The target is the Complex 1 LYR protein domain-containing protein from Trypanosomatidae.

Target sequence: MPAASRTVQRAVGRLRGQMIRTAHGFRDYNFRQYFVQHVKDDFAAIEKLSEEEKKKFLATEGRDKLRQLQRMTVVNQMYAKRPVYLDATARKSHHKHSDSASKPME

Starting minibinder sequence: SLREENSRLSDEDKERFVNMLEEMVKMGFDPEILGKAAAASLAKNPPSAYEVVKLLIERGSPKLKEIASYLYENVAKMQQ

The two are predicted to dock like this:
Amino acid sequence: MPAASRTVQRAVGRLRGQMIRTAHGFRDYNFRQYFVQHVKDDFAAIEKLSEEEKKKFLATEGRDKLRQLQRMTVVNQMYAKRPVYLDATARKSHHKHSDSASKPME
Amino acid sequence: SLREENSRLSDEDKERFVNMLEEMVKMGFDPEILGKAAAASLAKNPPSAYEVVKLLIERGSPKLKEIASYLYENVAKMQQ
């Protein structure tokens, strides 16, 4: 009995790790933060499920959720290849007065 | 200063953001998830968020209007 429960728990943990690593692939800082936290929250709820519910999640939803997240990161990477906020080195022109006199990177 | 706290995305940044959302929805991603993620991304910049809402509606696609609705609702909740 305990051995089967630990096997399911390890499988849930592996999927969580895969999804967290995938979410770190978002190039957009704000999307990355959102999805990393979203995965953590989802798995916090999953950890409260019974062993049978966890097995059902792993068998029916887990792979699809991982693949969806992987595909979403690919699209995000395509559109984030020219990050406009990094071009704010030119920002140093309008940030240099009020916000460069105070230590913000503008 | 108050202007610094209310910095807005450039028109190019807003257009690029809308283009990304449109590509994601064309690939079949859930408009609710996209709207909530966009809201999280823009929550500290409500004027830009509402301009993005307007741009999504102007595109005219039913799925983009769904994203706009979720984006608006979630940004509005975050202001309370």
């Amino acid at each position: 009995m305990p051995a089967a429960s630990r096997t399911v728990q390890r499988a849930v943990g592996r999927l969580r790790g895969q999804m967290i690593r995938t979410a770190h692939g978002f190039r957009d800082y704000n999307f990355r933060q959102y999805f990393v936290q979203h995965v953590k929250d989802d798995f916090a709820a999953i950890e409260k499920l019974s062993e049978e519910e966890k097995k059902k999640f792993l068998a029916t939803e887990g792979r699809d959720k991982l693949r969806q997240l992987q595909r979403m990161t690919v699209v995000n990477q395509m559109y984030a290849k020219r990050p406009v906020y990094l071009d704010a080195t030119a920002r140093k022109s309008h940030h240099k007065h009020s916000d460069s006199a105070s230590k913000p990177m503008e | 200063s108050l202007r610094e706290e209310n910095s807005r995305l450039s028109d190019e940044d807003k257009e690029r953001f809308v283009n990304m959302l449109e590509e994601m929805v064309k690939m079949g991603f859930d408009p609710e998830i996209l709207g909530k993620a966009a809201a999280a991304s823009l929550a500290k910049n409500p004027p830009s968020a509402y301009e993005v809402v307007k741009l999504l509606i102007e595109r005219g696609s039913p799925k983009l209007k769904e994203i706009a609705s979720y984006l608006y609702e979630n940004v509005a909740k975050m202001q309370q």

Every structure and binding outcome described here is computed, not measured.

The first candidate carries the binder replacements Glu23→Arg, Phe29→Arg and Ile33→Met, and is predicted to bind more loosely than the starting design. Originally, Glu23 lies against target Val75 and Tyr79, loop residue Phe29 against target Gln68 and Met72, and Ile33 against target Phe35. The candidate cannot be placed reliably, so its contacts are unknown. A charge replacing the ring beside target Met72 is one plausible cost. The starting design remains the parent sequence, the best so far and the base for further replacements.

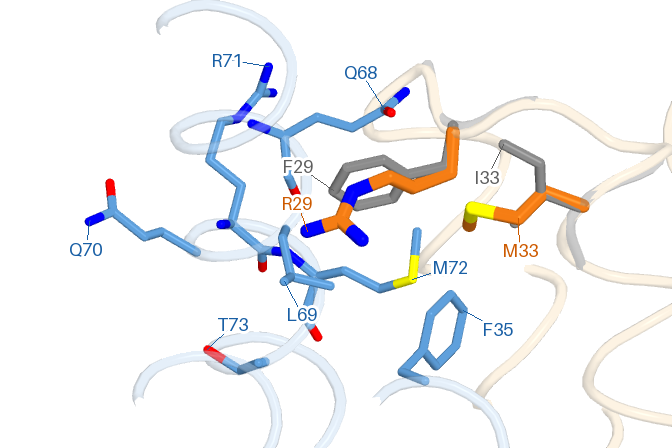
Phe29→Arg and Ile33→Met near target Phe35, Gln68 and Met72, with old side chains in gray, new ones in orange and target residues in blue. Dashes in these pictures mark polar contacts in a single prediction; a bond that most other predictions lack is treated as absent in the text.

The variant with Arg16→Phe, Asn19→Lys and Ile33→Tyr is expected to bind less tightly than the parent sequence. On binder helix 2, Arg16 hydrogen-bonds to the backbone of target Tyr79, and Asn19 rests against the same residue. Phenylalanine would relieve the like charge near target Arg82, but its side chain cannot donate that hydrogen bond. With no dependable model of the new complex, the cause stays open, and all three replacements are dropped.

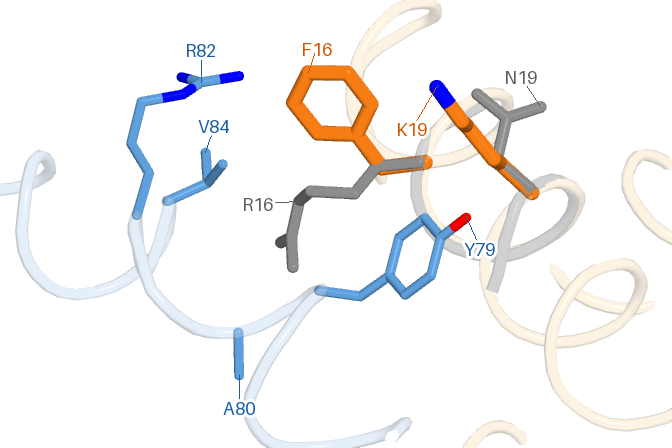
Arg16→Phe and Asn19→Lys near target Tyr79 and Arg82.

Against the target, the Ala40→Leu form is predicted to perform about on a par with the parent sequence. Ala40, on binder helix 3, touches target Tyr34, and leucine does the same. The larger side chain finds no new partner, which may explain the parity. Alanine stays.

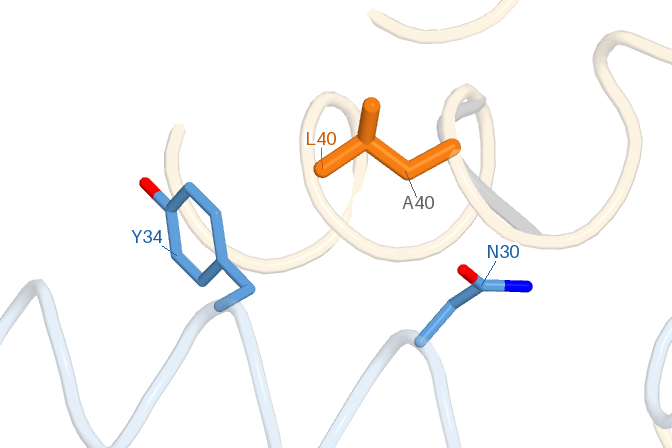
Ala40→Leu near target Asn30 and Tyr34.

For Phe29→Tyr, the computed result is a gain in binding over the parent sequence. Both rings sit against target Gln68 and Met72, from the loop between binder helices 2 and 3. Tyrosine preserves the aromatic packing and adds a hydroxyl, but the unchanged contacts do not explain the gain. Tyr29 is carried forward.

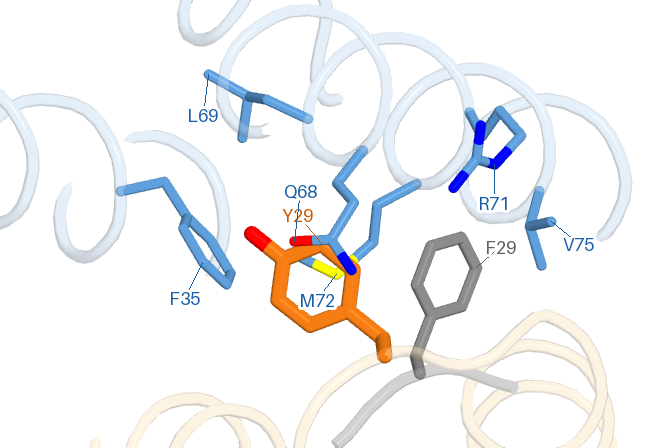
Phe29→Tyr near target Phe35, Gln68 and Met72.

Predicted binding after Ser1→Asn and Ala40→Leu is weaker. Ser1, at the binder's amino terminus, has no lasting contact with the target, whereas Ala40 meets target Tyr34. Location makes the leucine the likelier cause, although this candidate yields no trustworthy structure to check. Neither replacement is kept.

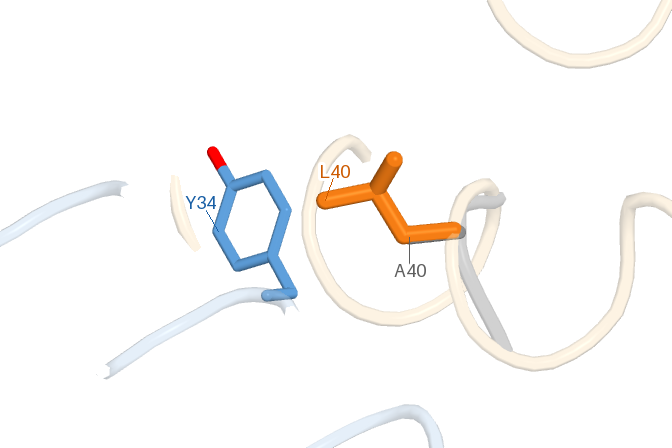
Ala40→Leu beside target Tyr34.

If Ala40→Leu alone were made in the Tyr29 parent sequence, binding would be expected to suffer. The alanine lies against target Tyr34, while the leucine variant has no well-defined position on the target. The same replacement is roughly neutral alongside Phe29, so its effect appears to depend on the rest of the binder. The parent sequence stands.

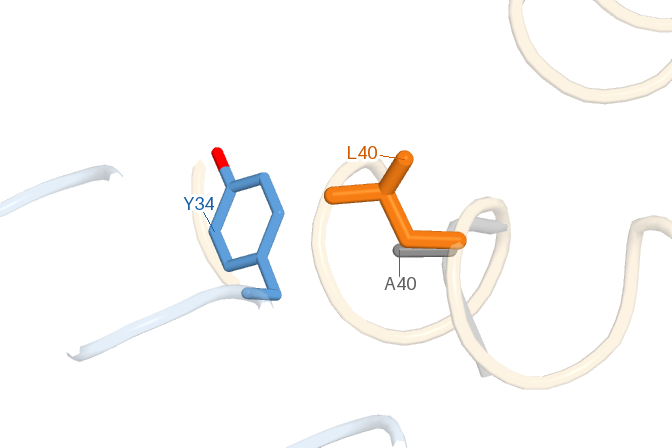
The single replacement Ala40→Leu, with target Tyr34.

The candidate with Met20→Tyr, Leu21→Ile and Ala37→Ile is predicted to bind far more loosely than the parent sequence. All three binder positions face target Phe31. Met20 also reaches target Asn76 and Tyr79, Ala37 also meets target Tyr34 and Phe35, and Leu21 only grazes the Phe31 ring. No reliable arrangement emerges for the candidate, which is discarded. A rigid ring at 20 or a branched side chain at 37 may crowd a surface that flexible methionine and small alanine fit.

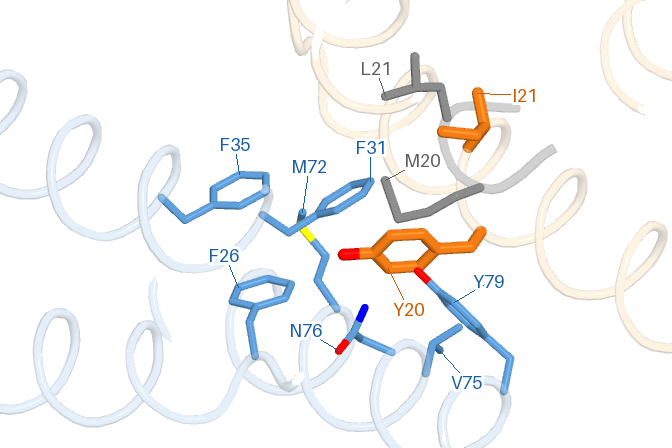
Met20→Tyr and Leu21→Ile near target Phe31, Asn76 and Tyr79.

The variant with Met24→Phe, Ala40→Leu and Pro46→Gly is expected to bind less tightly than the parent sequence. Met24, on binder helix 2, nestles against target Met72, Val75 and Asn76, while Pro46 on helix 4 has no stable target partner. The new contacts are uncertain. Since Ala40→Leu is already unfavorable in this background, the result says little about phenylalanine at 24. The candidate is set aside.

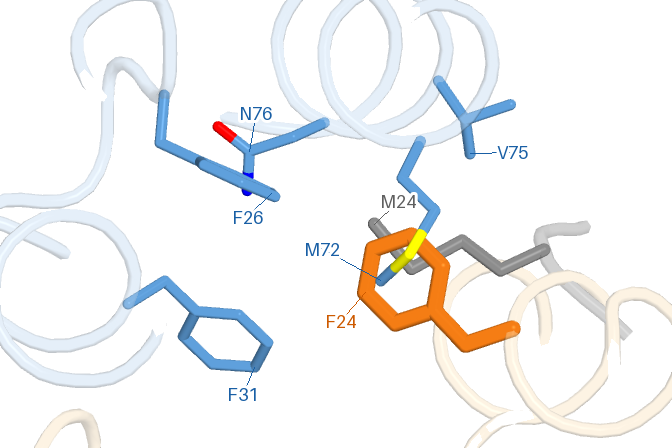
Met24→Phe near target Phe31, Met72, Val75 and Asn76.

The form with Ala38→Leu and Ser41→Asp is predicted to perform far worse against the target than the parent sequence. On binder helix 3, Ser41 hydrogen-bonds to target Asp28 and touches target Phe31, which Ala38 just brushes. Aspartate would put a negative charge beside another, and leucine may need more room than is available. Both explanations are inferences, since the complex cannot be modelled with confidence. Neither replacement is retained.

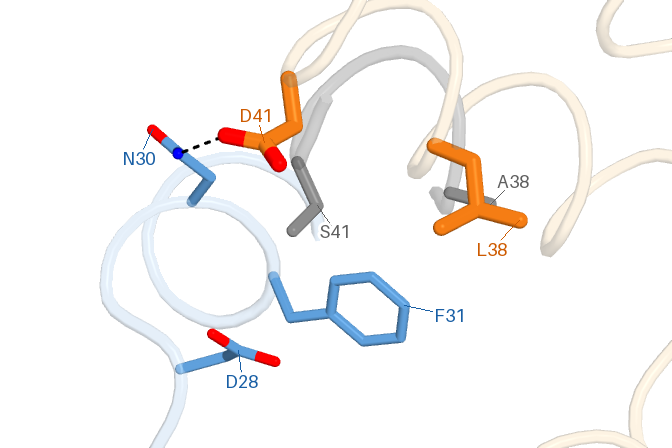
Ser41→Asp and Ala38→Leu near target Asp28, Asn30 and Phe31.

For Leu34→Val, the computed result is a loss of binding relative to the parent sequence. Leu34, on binder helix 3, only just reaches target Met72. Valine is shorter and less favorable in a helix, so it may lose that contact or unsettle the backbone, though its placement is too uncertain to tell. Leucine stays.

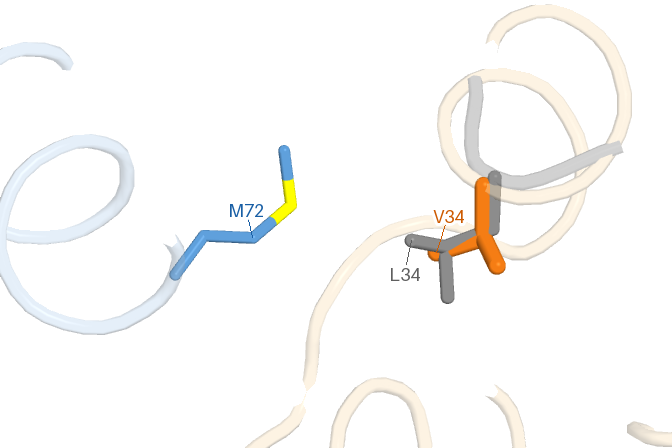
Leu34→Val beside target Met72.

Predicted binding after Leu21→Phe and Ala38→Phe is far weaker than that of the parent sequence. Leu21 on binder helix 2 and Ala38 on helix 3 make only glancing contact with target Phe31, and the new rings cannot be placed reliably. They may crowd the interface or the binder's own core, and neither is kept.

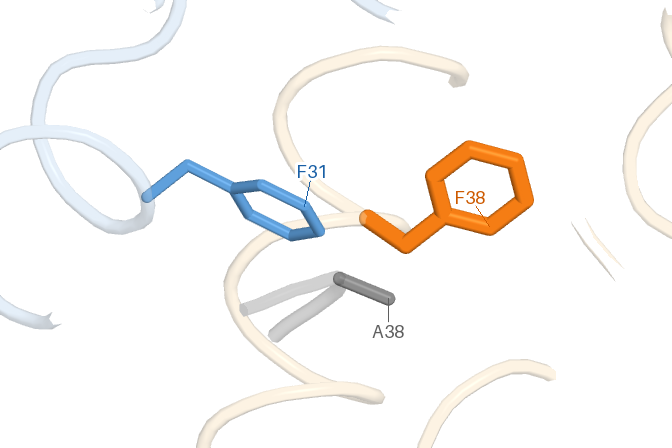
Ala38→Phe beside target Phe31.

If Ser1→Asn, Met27→Ile and Leu34→Tyr were made, binding would be expected to improve greatly over the parent sequence. At the end of binder helix 2, Met27 lies against target Arg71 and Val75, whereas Ile27 meets target Gln68, Arg71 and Met72. Binder Tyr34 rests on target Met72, which leucine only skims, and Asn1 stays out of steady contact. The binder also shifts, and its Tyr29 now hydrogen-bonds to target His38 while its Ile33 packs against that histidine. Fuller packing around target Met72 and the new hydrogen bond plausibly account for the gain, but no single replacement can take the credit. This candidate becomes the parent sequence.

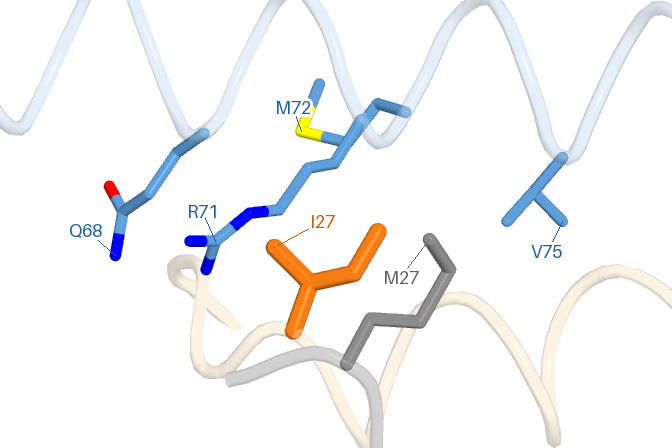
Met27→Ile near target Gln68, Arg71, Met72 and Val75.

The candidate with Met24→Phe and Ala40→Leu is predicted to bind more tightly than the parent sequence. Binder Phe24 keeps methionine's contacts with target Phe31 and Val75 and exchanges target Asn76 for Met72, a nonpolar setting that suits a ring. Leu40 still touches target Tyr34 and now adds packing and a backbone hydrogen bond with target Asn30. As the binder moves, its Met20 gains target Val75 and its Ser41 hydrogen-bonds to target Asp28. Both replacements appear in an earlier losing candidate, so the repositioned binder may accommodate them better, although that candidate also has Pro46→Gly. Phe24 and Leu40 are carried forward.

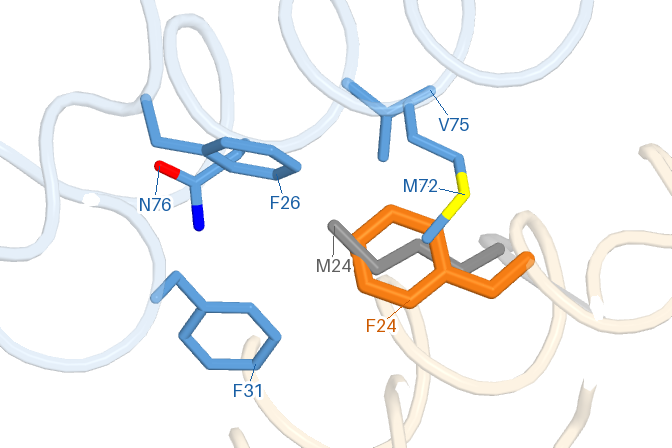
Met24→Phe among target Phe31, Met72, Val75 and Asn76.

The variant with Ser7→Gly, Tyr50→Lys and Gln79→Asn is expected to bind less tightly than the parent sequence. These positions, on binder helices 1, 4 and 5, have no persistent target contact before or after, so direct contacts do not explain the loss. The binder does shift, perhaps through an effect on its own fold. The replacements are dropped.

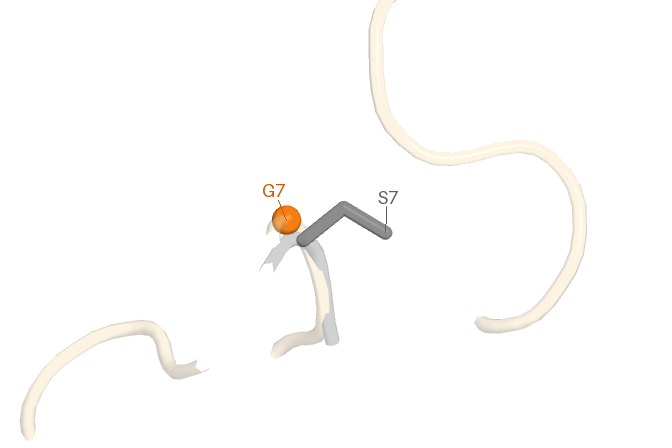
Ser7→Gly, with no target residue near enough to show.

Against the target, the form with Glu4→Ser, Glu15→Gln and Asp30→Pro is predicted to perform about as well as the parent sequence. The sites lie on binder helix 1, helix 2 and the following loop, and none engages the target steadily in either form. Binder Ile27 gains a backbone hydrogen bond with target Gln68 without a clear overall benefit, and the parent sequence is unchanged.

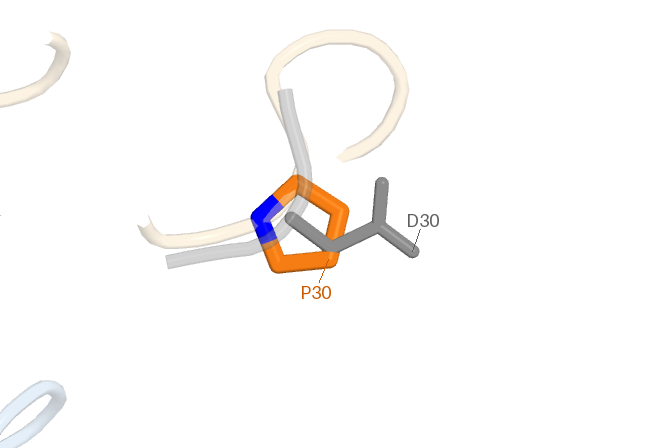
Asp30→Pro, with no target residue near enough to show.

For Ser41→Arg, computed binding is roughly at parity with the parent sequence. Serine hydrogen-bonds to target Asp28 and touches target Phe31. Arginine forms a salt bridge with target Asp28 and lies along it and Asn30, but gives up the Phe31 contact. The exchange appears to be about even, and serine stays.

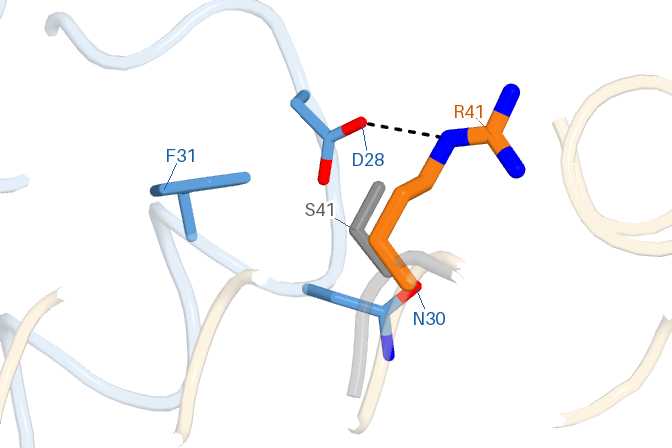
Ser41→Arg near target Asp28, Asn30 and Phe31.

Predicted binding after Ile27→Glu and Leu40→Phe is far weaker. Glu27 forms a salt bridge with target Arg71 but loses isoleucine's packing against target Gln68 and Met72. Phe40 meets target Gln33 and Tyr34, abandoning leucine's contacts with target Asn30. The binder shifts, and although its Ser41 gains a backbone hydrogen bond with target Asn30, its Met20, Tyr29 and Ile33 lose target Val75, Phe35 and Tyr34, respectively. The new polar contacts seem not to repay the lost packing, and neither replacement is kept.

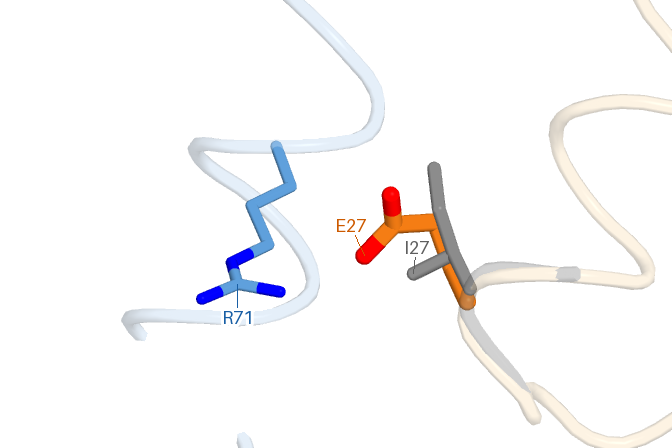
Ile27→Glu beside target Arg71.

The best design overall carries Ser1→Asn, Met24→Phe, Met27→Ile, Phe29→Tyr, Leu34→Tyr and Ala40→Leu. It is predicted to bind far better than the starting design, with a confidently modelled interface.

Final sequence: NLREENSRLSDEDKERFVNMLEEFVKIGYDPEIYGKAAALSLAKNPPSAYEVVKLLIERGSPKLKEIASYLYENVAKMQQ

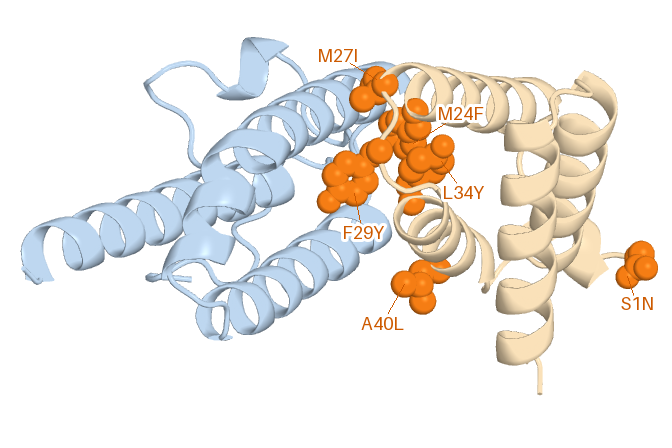
The final complex, with the target in pale blue, the binder in pale orange and side chains that differ from the start as orange spheres.

The predictions favor a binder that covers target Phe31, Tyr34, Phe35, Met72 and Val75 with nonpolar and aromatic side chains. On binder helix 2, that means phenylalanine at 17 and 24, flexible methionine at 20 and isoleucine at 27. Tyrosine suits loop position 29, where its ring packs against the target and it hydrogen-bonds to target His38. On helix 3, the favored set is isoleucine at 33, tyrosine at 34 against target Phe35 and Met72, and a small alanine at 37. Binder position 41 suits a hydrogen-bond donor for target Asp28, either serine or arginine. Leucine at 40 depends on its surroundings, and appears in a gain only with Phe24 once Ile27 and binder Tyr34 are present.

The predictions disfavor shortening binder position 34 to valine. They also disfavor combinations that put charge at binder positions 27 or 29, an acid at 41, or extra bulk at 20, 21, 37 and 38 around target Phe31, though those replacements are never assessed singly.